Scientist: The target is a DUF469 domain-containing protein from Betaproteobacteria, and the binder is a nanobody; both are numbered sequentially along the chains shown.
Target sequence: MLTSLSARKLARLNRRQRKKRHVAEFQELGFALSVSFHTPLDEAARDAYFDALIGTVEGLGLAYGGGDTGGFVTVSGRGSVSPAQRDSLLAWLRGWPAVAEARAGDWQDAWYGWN
Starting nanobody sequence: QVQLQESGGGLVMTGGSLRLSCAVSGRTSSIWAMAWFRQAPGKEREFVSGMNWGSGRSYSADSVKDRFTISRDKTKNTVYLQMNSLKPEDTAVYYCAAFVRGSGGYKLEPANAKYWGQGTQVTVSS

Folding the sequences together gives this model.
Amino acid sequence: MLTSLSARKLARLNRRQRKKRHVAEFQELGFALSVSFHTPLDEAARDAYFDALIGTVEGLGLAYGGGDTGGFVTVSGRGSVSPAQRDSLLAWLRGWPAVAEARAGDWQDAWYGWN
Amino acid sequence: QVQLQESGGGLVMTGGSLRLSCAVSGRTSSIWAMAWFRQAPGKEREFVSGMNWGSGRSYSADSVKDRFTISRDKTKNTVYLQMNSLKPEDTAVYYCAAFVRGSGGYKLEPANAKYWGQGTQVTVSS
């Protein structure tokens, strides 16, 4: 897919094509998540953290892909991640004892932005 | 453990179609994405098409985006690659790969895949 759809190409798409390609008014947004820890986690601590992270992400109606220090967050269905969902996830992360820092990247395309 | 087995490759004429399958078995609960890669002789393994398992969102390389479609059958734990309008440059071994939570990064690239199939040969003749 085109991460930078030209104006000429966009102008030629009808509403159905824009919806099918998830561009223009049908774009869906997510964000990259970065996490650092005060000290490296042992296996048990990593498993506990990751289980809790996935539970929290899914409880917010979100989906997480990637590793333990960073990943990409989208809604589990259709649509864009809301600022409230992002802020809730960040607040939870920043409250987890082992987490030193959690950051959300800029909004990125949920269909094309993880490549 | 996750096991991936590709099938559906073969010889096809230019302009033809093939559908590749990737049977997924074992502990699949940690998979967050599946993707197809291909490798032609003397070249690096390259991304073809991938799908986020949780959201169903998919994406294909520019060279194939209007010709190849990734899909899945949740009931069979199977990922498909429908390949239409095949060209000789599509000739390669096609690999299915699984991306698991907690392993690697989130980009759909070879270094981040945890599990790989054995590959299936696709040959497009002129």
């Amino acid at each position: 897919m085109l991460t930078s759809l030209s104006a000429r190409k966009l102008a030629r798409l009808n509403r159905r094509q824009r919806k099918k390609r998830h561009v223009a008014e049908f774009q869906e947004l997510g964000f990259a998540l970065s996490v650092s820890f005060h000290t490296p986690l042992d296996e048990a601590a990593r498993d506990a953290y990751f289980d809790a992270l996935i539970g929290t992400v899914e409880g917010l109606g979100l989906a997480y892909g990637g590793g333990d220090t960073g990943g990409f967050v989208t809604v589990s269905g259709r649509g864009s991640v809301s600022p409230a969902q992002r802020d809730s996830l960040l607040a939870w992360l920043r409250g987890w004892p082992a987490v030193a820092e959690a950051r959300a990247g800029d909004w990125q395309d949920a269909w094309y932005g993880w490549n | 453990q996750v096991q991936l087995q590709e099938s559906g490759g073969g010889l096809v004429m230019t302009g033809g179609s093939l559908r590749l399958s990737c049977a997924v078995s074992g502990r699949t609960s940690s998979i967050w994405a599946m993707a197809w890669f291909r490798q032609a002789p003397g070249k690096e393994r390259e991304f073809v098409s991938g799908m986020n398992w949780g959201s169903g969102r998919s994406y294909s390389a520019d060279s194939v985006k209007d010709r190849f479609t990734i899909s899945r059958d949740k009931t069979k734990n199977t990922v498909y690659l429908q390949m239409n309008s095949l060209k000789p440059e599509d000739t390669a071994v096609y690999y299915c790969a699984a991306f698991v939570r907690g392993s690697g990064g989130y980009k759909l690239e070879p270094a981040n895949a945890k599990y790989w199939g054995q590959g299936t040969q696709v040959t497009v003749s002129s």
The structures and outcomes we discuss are all computed by models, and no experiment has yet checked any of them.

The first round is p.Ser58Val/p.Leu108Phe. What do those binder residues do beforehand?

Colleague: Ser58, in CDR2, only grazes the target's Trp111. Leu108, in CDR3, lightly touches the target's Trp114 and Asn115. With both mutations, predicted affinity falls sharply, so the starting design remains the best design so far. Phe108 does settle against Trp114, but the whole pose shifts. Binder residues Asn52 and Tyr59 lose their contacts with Trp114 and Asn115, and Gly102 loses a backbone hydrogen bond with the target's Gly66. The larger ring may cost more than it gains, though Val58 could share the blame.

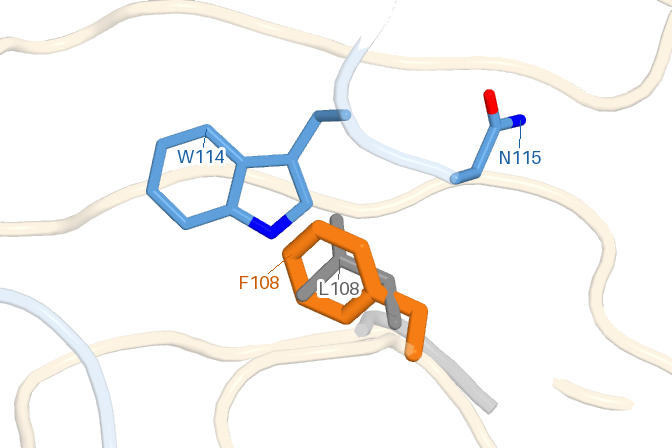
Close-up of p.Leu108Phe, with the old side chain gray, the new one orange and the target's Trp114 and Asn115 blue. Only one of the repeated predictions is pictured each time, with dashes for its possible hydrogen bonds; the discussion ignores those that don't recur across predictions.

Scientist: Next is p.Trp32Leu/p.Ser55Gln. What is at stake?

Colleague: Trp32, in CDR1, lies against the target's Gly65, Gly66 and Trp114. Ser55, in CDR2, uses its backbone to hydrogen-bond the target's Arg78. The pair is much less likely to bind, by the model, and is dropped. The model can't place the variant reliably, so there are no new contacts to read. Leucine is greasy but lacks tryptophan's broad aromatic face, which probably matters beside glycines and another tryptophan.

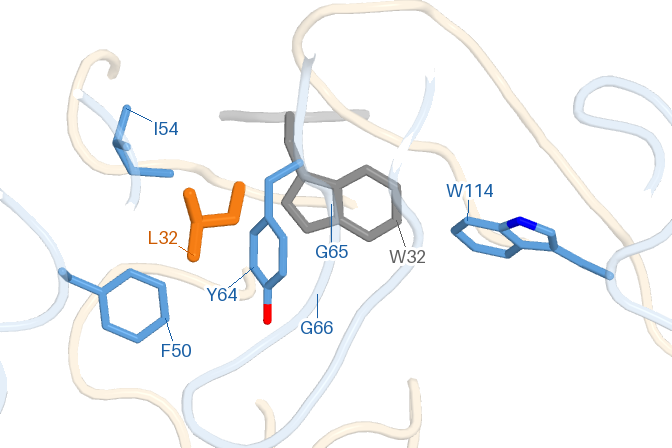
Close-up of p.Trp32Leu, with the target's Phe50, Ile54, Tyr64, Gly65, Gly66 and Trp114.

Scientist: Does histidine do any better there? This round is p.Trp32His/p.Gly102Tyr.

Colleague: Trp32 has the same role as before, and Gly102, in CDR3, pairs backbone to backbone with the target's Gly66. The predicted effect is strongly negative, and the best design so far is unchanged. Again the variant has no dependable pose. Histidine is a smaller, more polar ring than tryptophan, and tyrosine puts bulk where there was none; either could hurt, and this round can't separate them.

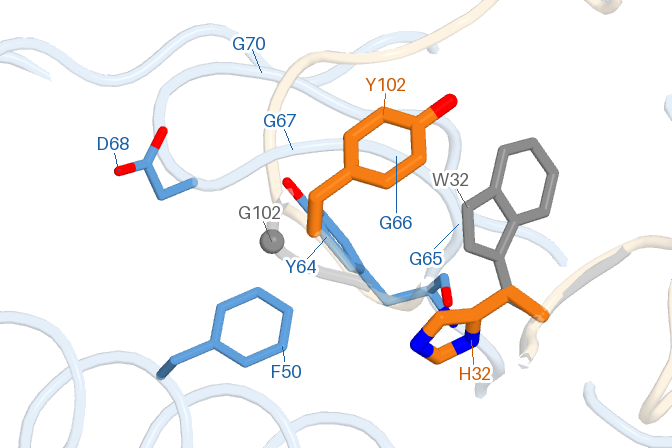
Close-up of p.Trp32His/p.Gly102Tyr laid onto the earlier design's pose, with the target's Phe50, Tyr64, Gly65, Gly66, Gly67, Asp68 and Gly70.

Scientist: Then p.Ser55Leu/p.Tyr106Leu?

Colleague: Ser55 still offers its backbone bond to Arg78. Tyr106, in CDR3, nestles among the target's Ala32, Gly71, Phe72 and Trp114. This double mutant is expected to be a far weaker binder, and it goes no further. Its placement is too uncertain to interpret. One plausible cause is that leucine at 106 gives up the aromatic ring facing Phe72 and Trp114.

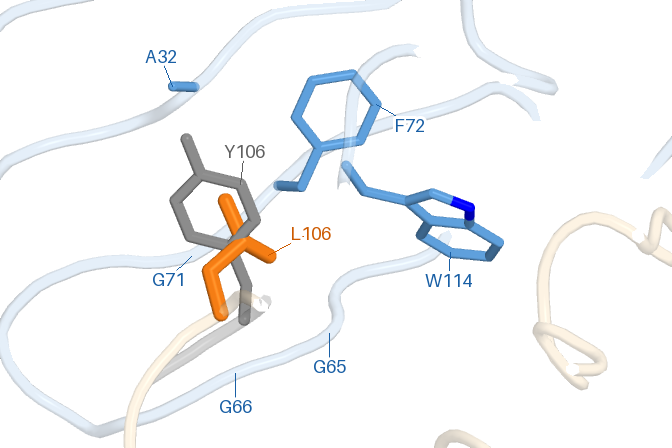
Close-up of p.Tyr106Leu laid onto the earlier design's pose, with the target's Ala32, Gly65, Gly66, Gly71, Phe72 and Trp114.

Scientist: What about keeping a ring at 106? The round is p.Tyr59Arg/p.Tyr106Phe.

Colleague: Tyr59, in CDR2, leans on the target's Tyr112 and Asn115 and hydrogen-bonds Asn115. Tyr106 is as described. By the model, binding becomes much less likely, and the best design so far stands. No trustworthy pose emerges. Phe106 loses only a hydroxyl, whereas Arg59 swaps a ring for a flexible charged chain, so position 59 looks the likelier culprit, but that is a guess.

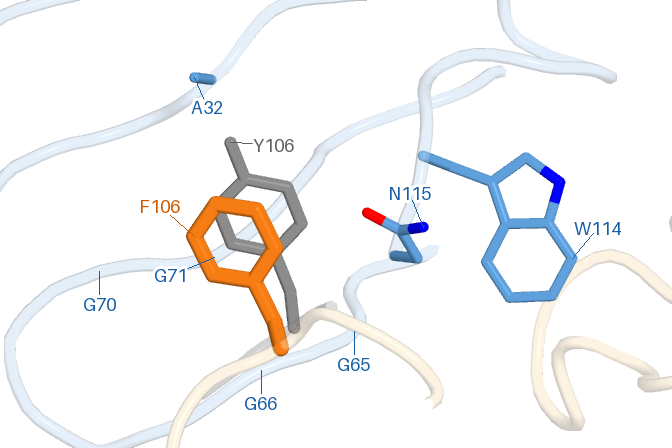
Close-up of p.Tyr106Phe, with the target's Ala32, Gly65, Gly66, Gly70, Gly71, Trp114 and Asn115.

Scientist: Now p.Gly56Leu/p.Arg57Ile, both in CDR2.

Colleague: Gly56 merely brushes the target's Trp111. Arg57 is much busier: it forms a salt bridge with the target's Glu28, its side chain hydrogen-bonds the backbone of Val75, Gly77 and Gly79, and it lies along Ala110 and Trp111. Predicted affinity decreases by a large margin, and neither mutation is kept. The model offers no clear pose. Isoleucine has no charge for Glu28 and can't form side-chain hydrogen bonds, which probably explains much of the drop.

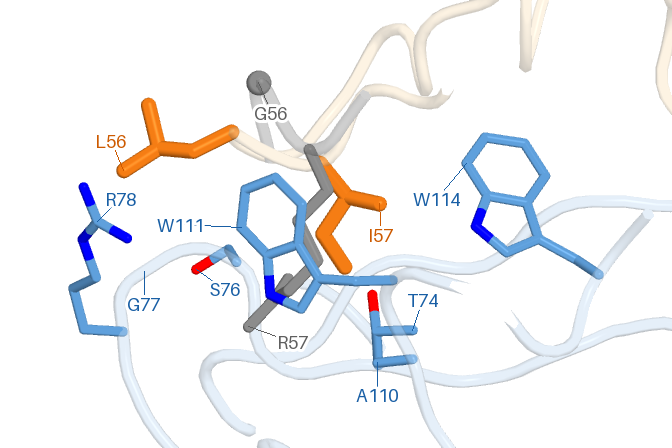
Close-up of p.Gly56Leu/p.Arg57Ile, with the target's Thr74, Ser76, Gly77, Arg78, Ala110, Trp111 and Trp114.

Scientist: And p.Arg101Lys/p.Tyr106Arg?

Colleague: Arg101, in CDR3, sits against the target's Phe50 and Ile54 and forms a salt bridge with Glu58. Tyr106 has its usual aromatic neighbors. The pair is expected to be a weaker binder, though the drop is less severe than in earlier rounds, and it is set aside. Lys101 keeps the salt bridge and Ile54 but loses Phe50. Arg106 retains only Gly71, while binder Tyr59 picks up Trp114. A charged chain probably suits the target's Phe72 and Trp114 less well than a ring.

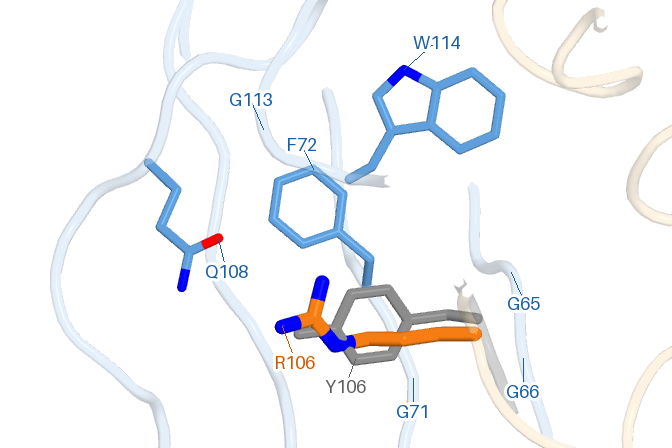
Close-up of p.Tyr106Arg, with the target's Gly65, Gly66, Gly71, Phe72, Gln108, Gly113 and Trp114.

Scientist: Position 32 comes up again, in p.Trp32Tyr/p.Arg101Gln.

Colleague: Trp32 covers Gly65, Gly66 and Trp114, and Arg101 holds Phe50, Ile54 and Glu58. The predicted effect is negative, and large, so the best design so far stays put. The variant can't be positioned with confidence. Tyr32 is aromatic but smaller than tryptophan, and Gln101 brings neither a charge nor a ring; both may contribute.

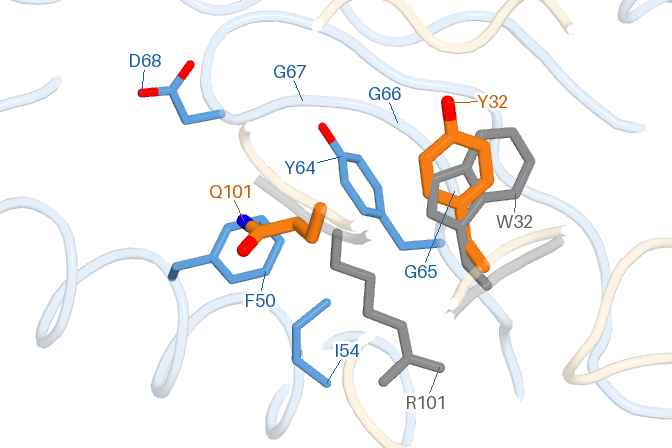
Close-up of p.Trp32Tyr/p.Arg101Gln laid onto the earlier design's pose, with the target's Phe50, Ile54, Tyr64, Gly65, Gly66, Gly67 and Asp68.

Scientist: The next round is p.Gly56Trp/p.Arg101Tyr.

Colleague: Gly56 hardly meets Trp111, and Arg101 has the contacts just listed. Here predicted affinity rises, and both mutations carry forward in a new best design so far. Tyr101 gives up the salt bridge with Glu58 and rests on the target's Ile54 and Tyr64, where an aromatic side chain plausibly fits greasy and aromatic neighbors. Trp56 finds no lasting target contact, so its share is unclear.

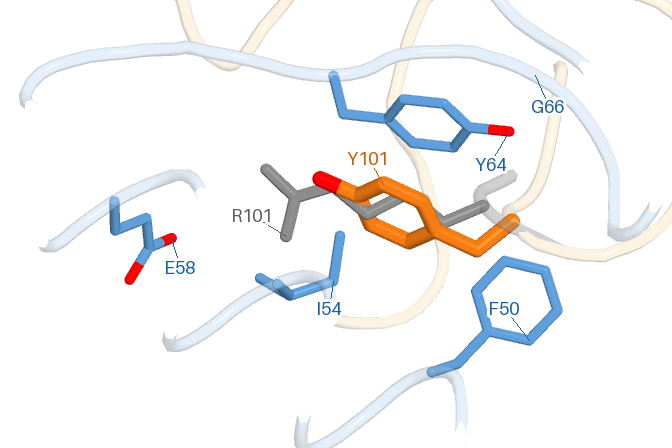
Close-up of p.Arg101Tyr, with the target's Phe50, Ile54, Glu58, Tyr64 and Gly66.

Scientist: On that background, p.Asn52Ser/p.Gly104Val?

Colleague: Asn52, in CDR2, touches the target's Trp114, and Gly104, in CDR3, forms a backbone-to-backbone hydrogen bond with Gly67. The double mutant is less likely to bind, by the model, and is rejected. Yet Ser52 still meets Trp114 and Val104 keeps the Gly67 bond. The contacts don't explain the loss.

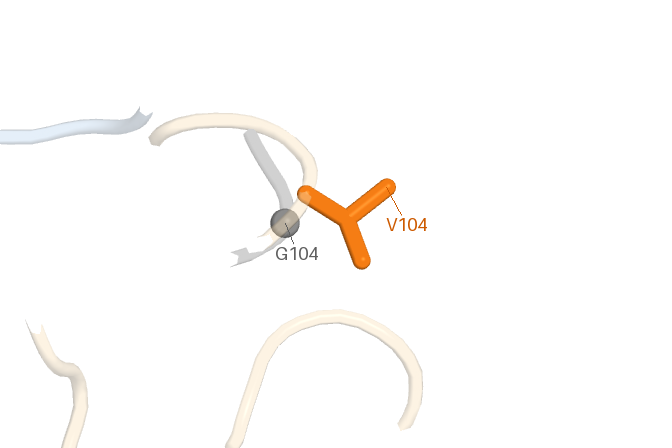
Close-up of p.Gly104Val, with no target residue close enough to be drawn.

Scientist: Next, p.Arg57His/p.Tyr106Leu.

Colleague: Arg57 now also hydrogen-bonds the target's Thr74, on top of its Glu28 salt bridge, backbone bonds and packing. Tyr106 remains among Ala32, Gly71, Phe72 and Trp114. Predicted affinity falls steeply, leaving the best design so far as it was. No pose can be relied on. Histidine is shorter than arginine and usually uncharged, so it probably can't replace that network, and Leu106 again lacks a ring.

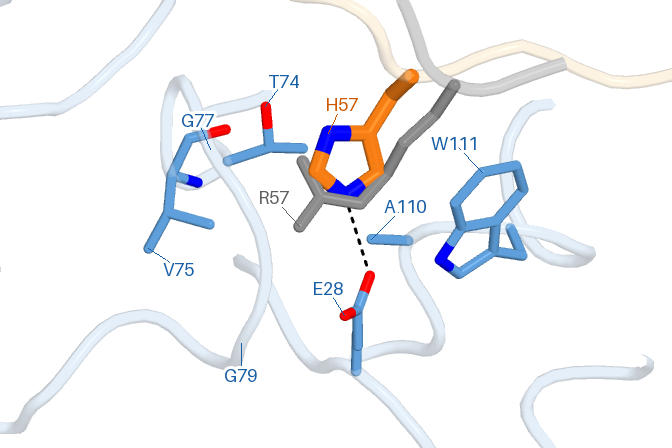
Close-up of p.Arg57His, with the target's Glu28, Thr74, Val75, Gly77, Gly79, Ala110 and Trp111.

Scientist: And p.Arg57Ala/p.Ser103Arg?

Colleague: Arg57 has that same network, while Ser103, in CDR3, scarcely reaches the target's Gly67. This is expected to be a much weaker binder and is discarded. The model doesn't settle on a pose. Alanine is small and uncharged, so the salt bridge with Glu28 must go, a likely cause, although Arg103 may add trouble of its own.

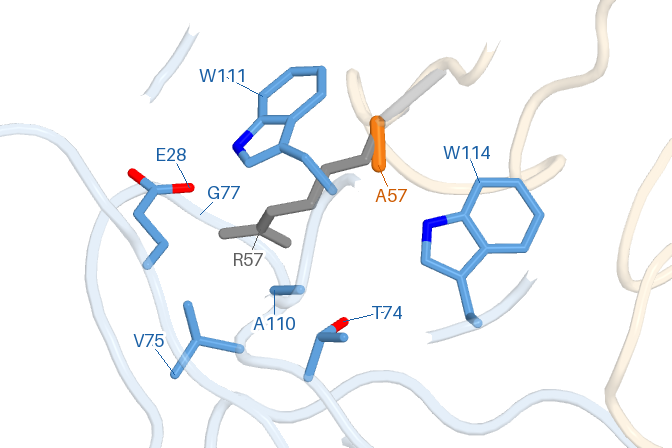
Close-up of p.Arg57Ala laid onto the earlier design's pose, with the target's Glu28, Thr74, Val75, Gly77, Ala110, Trp111 and Trp114.

Scientist: Two glycines change next: p.Gly54Tyr/p.Gly102Tyr.

Colleague: Gly54, in CDR2, skims the target's Ala63 and Ser76, and Gly102 pairs with Gly66 through its backbone. The predicted effect is negative, so both glycines stay. Tyr54 keeps only a faint touch on Ser76. Tyr102 lies against the target's Arg46 but loses the Gly66 bond. Trp32 gains a side-chain hydrogen bond to Gly66's backbone, and Gly104 gains backbone bonds to Asp68. Those gains don't account for the drop; the added bulk may.

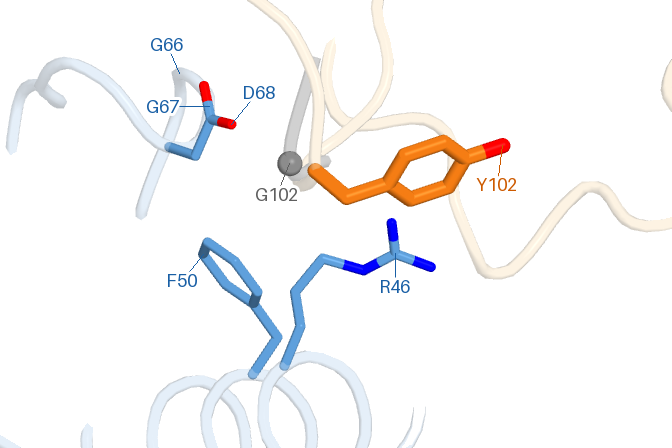
Close-up of p.Gly102Tyr, with the target's Arg46, Phe50, Gly66, Gly67 and Asp68.

Scientist: Now p.Tyr59Phe/p.Leu108Trp.

Colleague: Tyr59 rests on the target's Tyr112 and Asn115, and Leu108 on Trp114. The model makes this pair more likely to bind, and it becomes the best design so far. Phe59 keeps both of its neighbors. Trp108 covers Trp114 and Asn115 and pairs with Trp114 backbone to backbone. Its large aromatic surface probably helps beside Trp114, though the two mutations weren't separated.

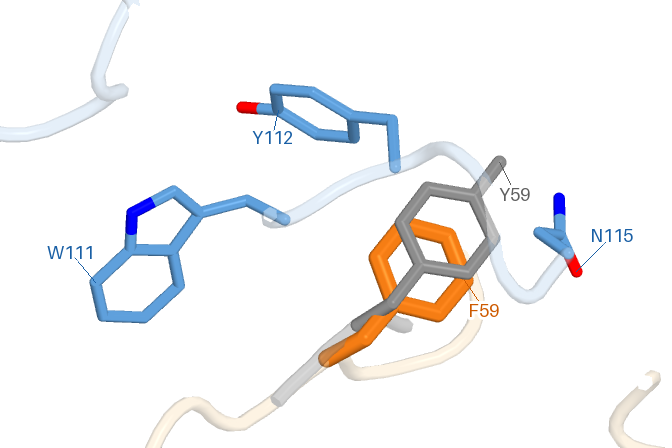
Close-up of p.Tyr59Phe, with the target's Trp111, Tyr112 and Asn115.

Scientist: Then p.Gly54Asn/p.Gly104Phe?

Colleague: Gly54 has its slight touch on Ala63 and Ser76, and Gly104 its backbone bond with Gly67. Predicted affinity increases, and both mutations are kept. Asn54 and Phe104 preserve those contacts. Around them, Tyr101 gains a side-chain hydrogen bond to Tyr64's backbone, and Gly102 trades its Gly66 partner for Asp68. Ser55 loses Ser76, and Trp108 loses Asn115. With gains and losses this mixed, the cause stays open.

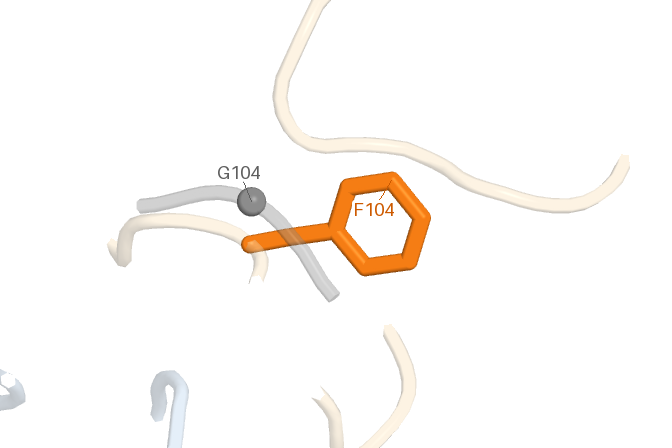
Close-up of p.Gly104Phe, with no target residue close enough to be drawn.

Scientist: Which design comes out on top, and what does this target want from a binder?

Colleague: The design from that round is the overall best, and by the model it is much more likely to bind than the starting one.
Final nanobody sequence: QVQLQESGGGLVMTGGSLRLSCAVSGRTSSIWAMAWFRQAPGKEREFVSGMNWNSWRSFSADSVKDRFTISRDKTKNTVYLQMNSLKPEDTAVYYCAAFVYGSFGYKWEPANAKYWGQGTQVTVSS

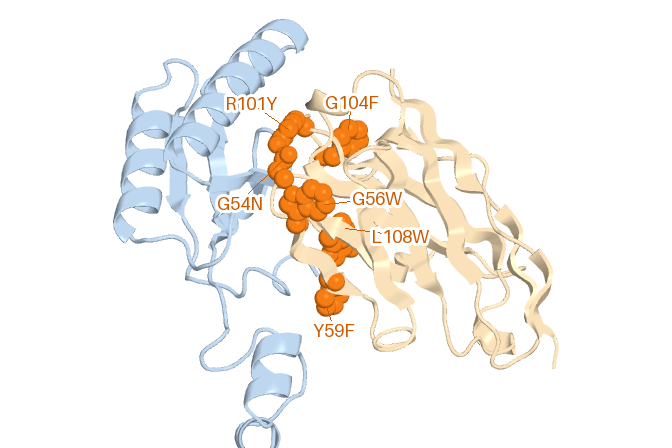
The whole final complex, with the target pale blue, the binder pale orange and the side chains that differ from the start shown as orange spheres.

Colleague: The predictions favor aromatic side chains over most of this surface. Trp32 covers Gly65, Gly66 and Trp114, and leucine, histidine and tyrosine all fare far worse there, each alongside another mutation. Tyr106 belongs near Phe72 and Trp114; its replacements also lose, but never alone, so phenylalanine isn't truly ruled out. Tyr101 suits Phe50, Ile54 and Tyr64, Phe59 suits Tyr112 and Asn115, and Trp108 suits Trp114, where phenylalanine did not.

Arg57 is the polar exception. It needs a long, positively charged chain to reach Glu28 and the nearby backbone, and isoleucine, histidine and alanine all accompany large drops.

Avoid tyrosine at Gly102, which appears in two losing pairs. Position 104 is subtler: valine sits in a losing pair and phenylalanine in a winning one, with the same Gly67 bond in both, so contacts alone can't guide that choice.